Designing a minibinder for a Burkholderia 5'-3' exonuclease domain-containing protein

The starting design is a 69-residue minibinder with an opening loop and two helices. It sits against a 5'-3' exonuclease domain-containing protein from Burkholderia, whose sequence here may cover only one domain.

Target: MYPALEGIEGWTTMKLLMADGSSLVRQIYEAVPGPDCIQRARDAQRSARSSFSRALDEHDPTHAIAPFDFGGNTWRHDIYPQYRANRKPIPEPLKEVLPEIRRDIEALGIATLAIPGVEGDDLVGTIFHRWRQVFRGPAVILSGDKDIATLAAHGALVRHHFQRAARDNEWCMSRYGIPISALADYLALLGDDIDGVPGVPGIGEKTAKKWMNRYGSIDRLLQDRNNLPGHSGRQLRAHLAELELSRQLISLKTDIECGLTWKQIRVGSSAGHPAG

Starting binder: MSEEDLTFNLDDDIDDDDLDFLIEVSKKNAKAALRAARKEKDPEKRREYLRLARRELALFIATVEKRNQ

The binder's loop runs past target Arg130, Val134 and Arg136. Its first helix stretches from target Trp262 and Lys263, across Phe135 and Met14, to Thr12, Trp11 and Ile8, and its second helix also meets Trp11 and Ile8. All structures and outcomes here are computed predictions, judged at the interface, and none is measured. Each round edits the parent sequence, meaning the best binder so far.

Q: In the first round, would a D13Q and N29V variant be expected to beat the parent sequence at binding?

A: Probably not; it falls far short, with no reliable placement on the target. In the parent, loop residue Asp13 forms a salt bridge with target Arg130, while Asn29 in the first helix rests on target Trp11 and hydrogen-bonds to the Thr12 backbone. Glutamine lacks the charge and valine the polar group, so either could be responsible.

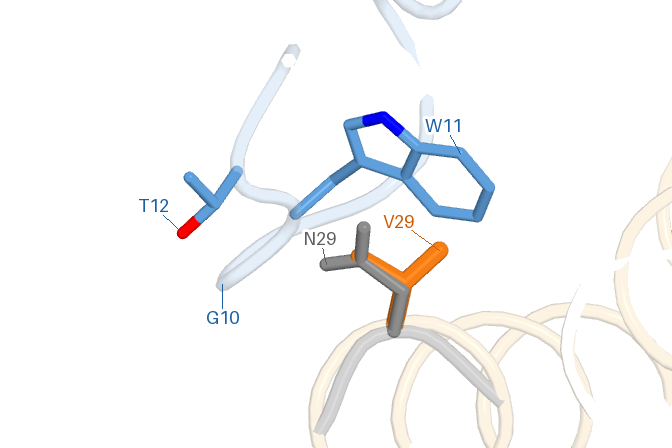
N29V, laid onto the parent's pose near target Trp11 and Thr12, with the old side chain gray, the new one orange and target residues blue. Dashes in these pictures mark polar contacts in a single prediction; the discussion ignores those that don't recur across predictions.

Q: Do A32W and L52R leave predicted binding intact?

A: No, they impair it severely, and the binder's position becomes uncertain. Ala32 in the first helix only grazes the target stretch from Ile8 to Trp11, and Leu52 in the second lies against that tryptophan. A bulky ring may not fit at 32, and arginine brings charge to a hydrophobic contact.

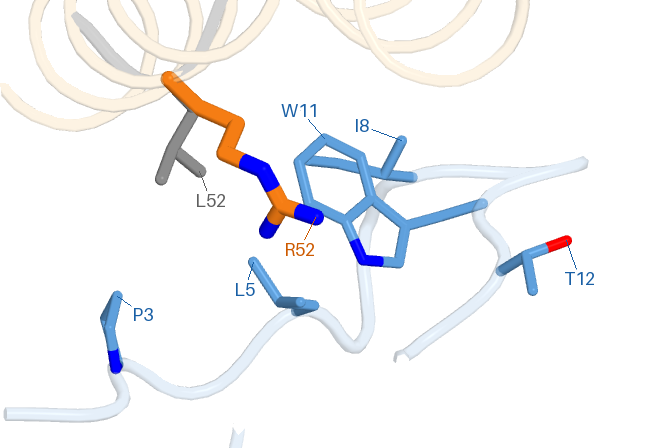
L52R, laid onto the parent's pose near target Leu5, Ile8 and Trp11.

Q: Are T7I and L52Y a gain or a loss for modelled binding?

A: Seemingly neither; a wash. The new Ile7 in the loop makes a backbone hydrogen bond to target Arg136, and Tyr52 keeps target Trp11 while reaching Leu5. An aromatic ring appears to be an acceptable stand-in for leucine, but the parent stays.

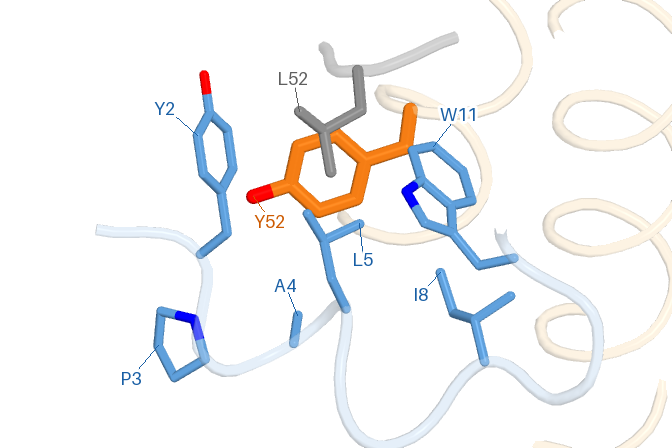
L52Y beside target Leu5 and Trp11.

Q: True or false: V25S and L59V change predicted binding very little.

A: False; it deteriorates sharply, leaving no trustworthy pose. Val25 in the first helix sits against target Thr12 and Met14, whereas Leu59 in the second only brushes target Val134. Small, polar serine plausibly leaves the Val25 spot underfilled, though L59V may contribute.

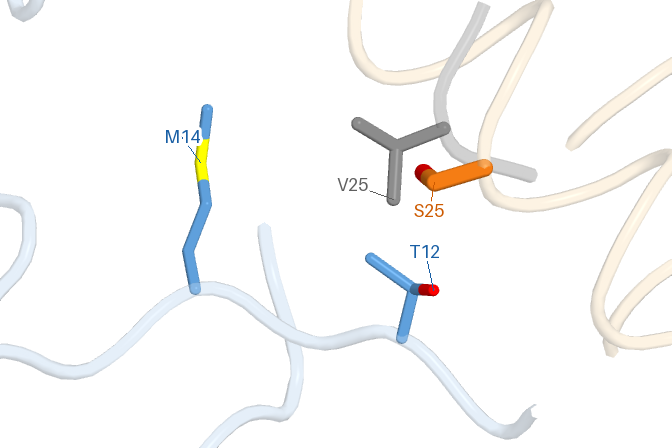
V25S beside target Thr12 and Met14.

Q: Would a D17N and A32S variant be predicted to bind less well than the parent sequence?

A: Yes, less well. Asn17 in the first helix still touches target Lys263 but loses the salt bridge. Ser32 gains a hydrogen bond to the target's Glu9 backbone, and binder Asp11 pairs with target Arg130. These polar gains apparently fail to compensate, and neither edit can be singled out.

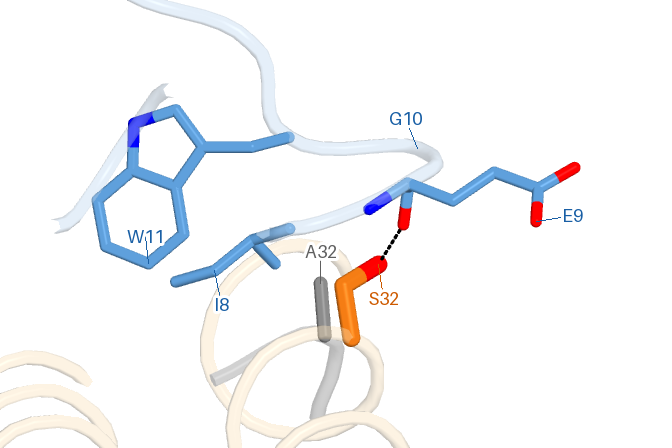
A32S beside target Ile8, Glu9, Gly10 and Trp11.

Q: True or false: in the model, N29S and E56M favor binding.

A: False; they strongly disfavor it, and no dependable complex emerges. Asn29 and second-helix Glu56 both lie against target Trp11 in the parent. Serine may be too short to reach the target's Thr12 backbone. Both replacements of Asn29 accompany large losses, suggesting that it matters, although neither comes alone.

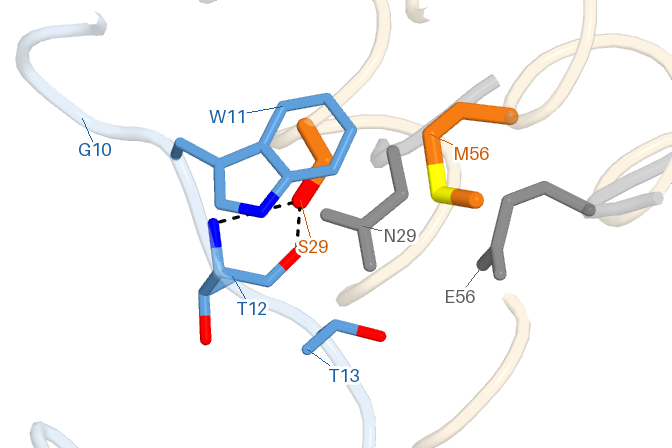
N29S and E56M around target Trp11 and Thr12.

Q: If built, would an L22Q and L52E variant be expected to outdo the parent sequence?

A: Probably not; it trails badly and cannot be placed with confidence. Leu22 in the first helix rests on target Phe135, as Leu52 does on target Trp11. Putting polar or charged groups against both rings probably sacrifices hydrophobic packing.

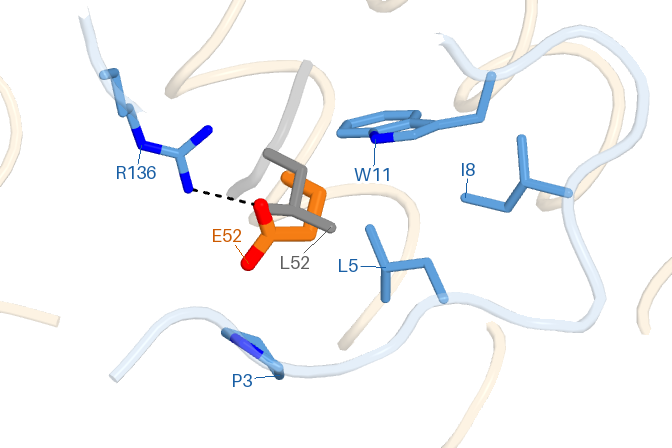
L52E near target Leu5, Ile8 and Trp11.

Q: Does computed binding survive E4K and L10Y?

A: Yes, and it improves. Both edits lie in the loop. Lys4 makes a backbone hydrogen bond to target Arg136, which Glu4 only skimmed, and Tyr10 lightly touches target Gln133 as well as Val134. These modest changes do not clearly explain the gain. Both edits enter the parent sequence.

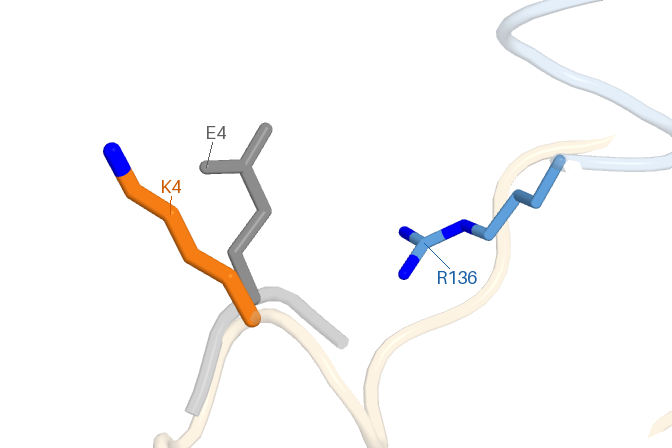
E4K beside target Arg136.

Q: Do D5W and R51S amount to a predicted gain or loss?

A: Seemingly a loss. Trp5 in the loop only grazes target Met1 and Arg136, and position 51 in the second helix has no lasting contact before or after. Binder Asn9 gains a backbone bond to target Gln133, but the second helix loses its packing on target Ala4 and Gly7, so the cost may be indirect.

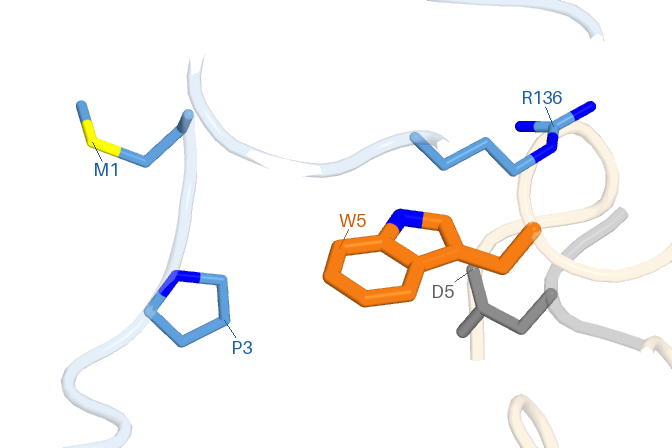
D5W near target Met1, Pro3 and Arg136.

Q: True or false: D11G and L52N make little difference to modelled binding.

A: False; it deteriorates. Gly11 in the loop gives up the aspartate's packing on target Arg130 and Val134, and Asn52 touches target Leu5 instead of Trp11. Small contacts come and go elsewhere. A short polar side chain probably covers the tryptophan less well than leucine or tyrosine.

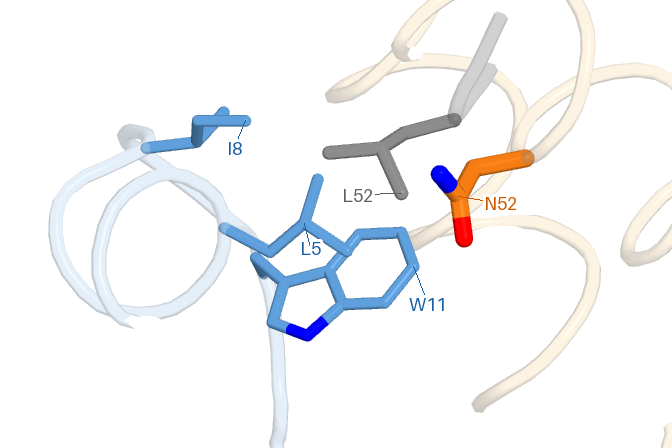
L52N near target Leu5, Ile8 and Trp11.

Q: Is a K4Q and V25F variant expected to bind less well than the parent sequence?

A: Yes, far less well. Gln4 keeps the backbone bond to target Arg136, and Phe25 still meets target Thr12 and Met14, but the second helix loses touch with target Ala4 and Gly7. The ring may be too bulky. Together with the serine result, this suggests that position 25 prefers something of valine's size.

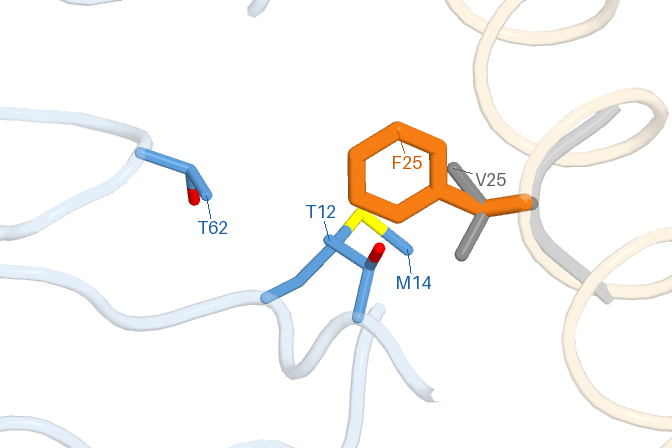
V25F near target Thr12, Met14 and Thr62.

Q: True or false: D11E and L22I are predicted to favor binding.

A: True. The longer Glu11 trades packing on target Arg130 and Val134 for a hydrogen bond to Gln133. Ile22 keeps target Phe135 and adds Met14, perhaps because its branched shape fits between them. Binder Lys4 loses its bond to target Arg136, yet the pair comes out ahead and is carried forward.

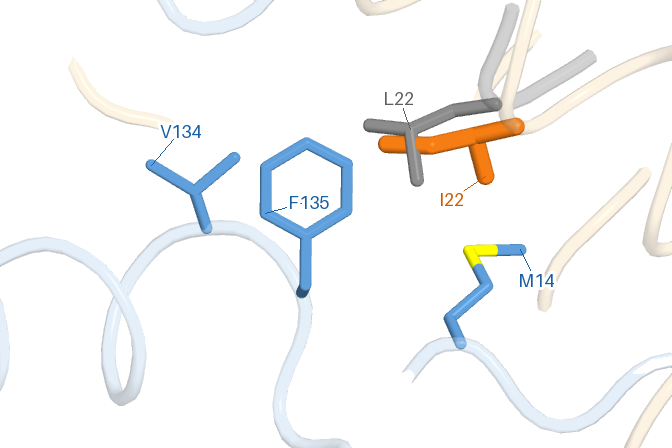
L22I beside target Met14, Val134 and Phe135.

Q: Would an I14L and D17S variant beat the parent sequence in predicted binding?

A: Probably not; they would be even. Leu14 in the loop adds target Phe135 to its Val134 contact, while Ser17 touches target Lys263 without a salt bridge. The loop also trades contacts with target Arg136 for ones with Gln133. The salt bridge thus looks dispensable in this combination, and the parent stays.

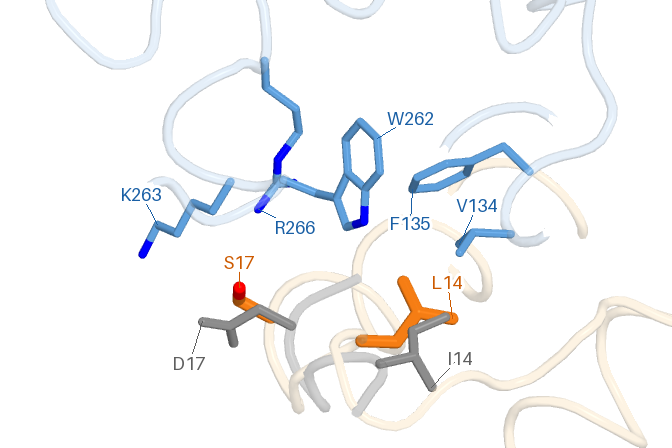
D17S and I14L near target Val134, Phe135 and Lys263.

Q: Do F21H and Y49L leave modelled binding intact?

A: No, they impair it greatly. Phe21 in the first helix spans target Met14, Thr62, His63 and Arg266, but the smaller, more polar histidine loses Thr62 and His63. Leu49 in the second helix keeps the tyrosine's contact with target Ile8, making position 21 the likelier cause.

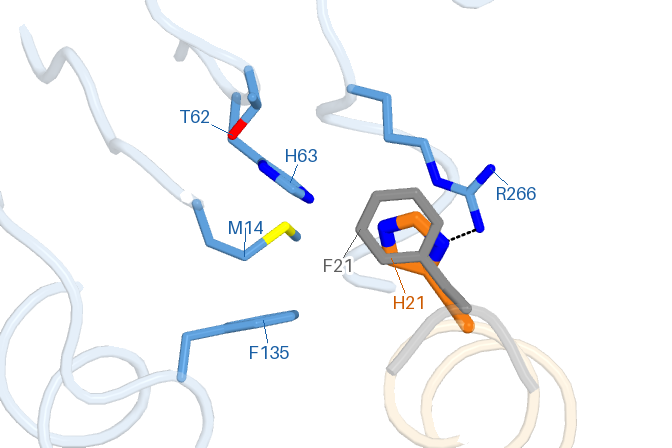
F21H among target Met14, Thr62, His63 and Arg266.

Q: For computed binding, are K28N and E56K a gain or a loss?

A: Seemingly a large loss. Asn28 in the first helix loses the lysine's hydrogen bond to target Thr12, presumably for lack of reach. Lys56 still lies against target Trp11, but with the opposite charge. The pose shifts, and binder Phe8 moves from target Arg136 to His129 and Gln133.

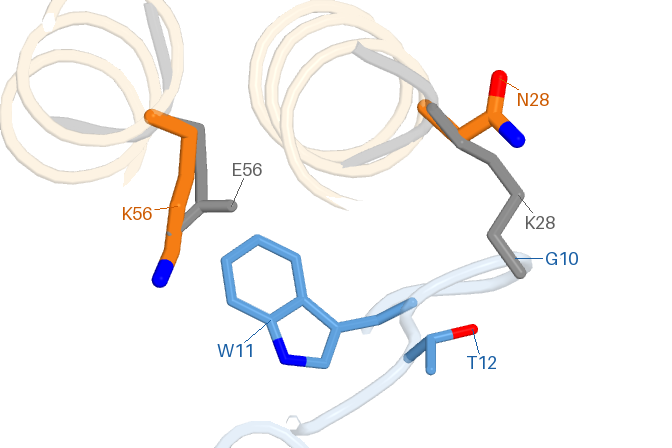
E56K and K28N around target Gly10, Trp11 and Thr12.

Q: True or false: I14V and A32V hardly change predicted binding.

A: False; it improves. Val14 keeps target Val134, and Val32 nestles against target Ile8, Gly10 and Trp11, which alanine only skimmed. Valine may fill a space too tight for tryptophan and poorly served by serine, though the edits share the credit. Binder Asn9 and Tyr10 engage target Arg136 as Thr7 lets go, and Asp13 loses its salt bridge to target Arg130. Both edits are kept.

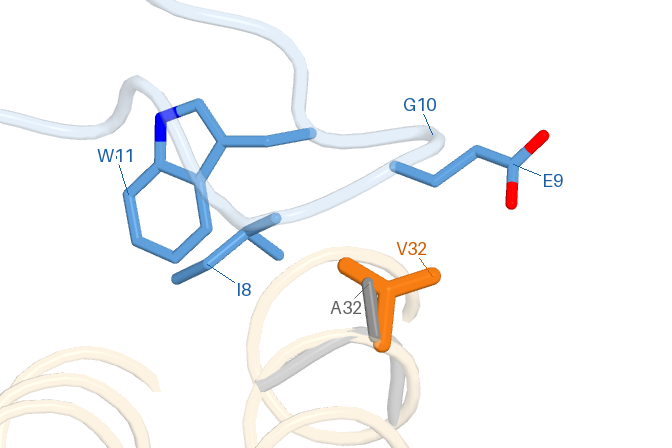
A32V beside target Ile8, Gly10 and Trp11.

Q: Would an F8Y and F21M variant be predicted to bind less well than the parent sequence?

A: Yes, much less well. Tyr8 in the loop loses a faint contact with target Arg136. Met21 keeps most of the phenylalanine's partners but, like histidine, misses target Thr62, suggesting that the phenyl ring fills this site better. Binder Tyr10 also loses its packing on target Arg136, and Asp17 its backbone bond to target Arg266.

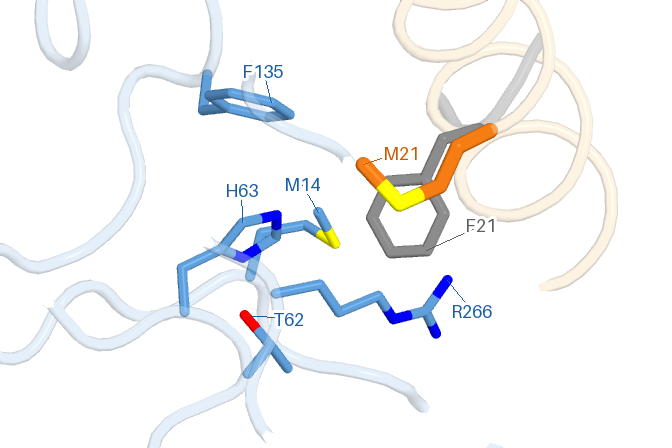
F21M among target Met14, Thr62, His63, Phe135 and Arg266.

The best design carries E4K, L10Y, D11E, I14V, L22I and A32V. It is predicted to bind far better than the start, with a confidently modelled interface.

Final binder: MSEKDLTFNYEDDVDDDDLDFIIEVSKKNAKVALRAARKEKDPEKRREYLRLARRELALFIATVEKRNQ

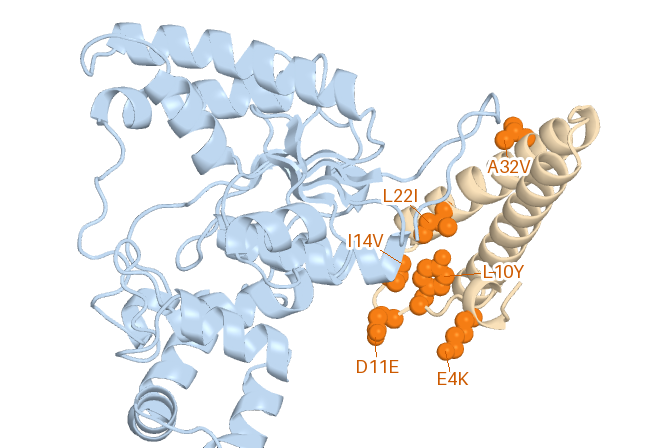
The final complex, with the target pale blue, the binder pale orange and side chains that differ from the start as orange spheres.

Because edits come in pairs, preferences at single positions remain inferences. The predictions favor a closely fitted hydrophobic face on the binder's first helix: Phe21 against target Met14, Thr62, His63, Phe135 and Arg266, Ile22 between target Met14 and Phe135, Val25 on target Thr12 and Met14, and Val32 against target Ile8, Gly10 and Trp11. Alongside it, they favor Lys28 and Asn29 for hydrogen bonds to target Thr12. In the second helix, leucine or tyrosine at 52 and the original Glu56 suit target Trp11. The loop is more adaptable, ending with Val14 on target Val134 and Asn9 and Tyr10 at target Arg136. The predictions disfavor polar or charged replacements at 22 and 52, serine or large rings at 25 and 32, shorter side chains at 28 and 29, and giving up the phenyl ring at 21.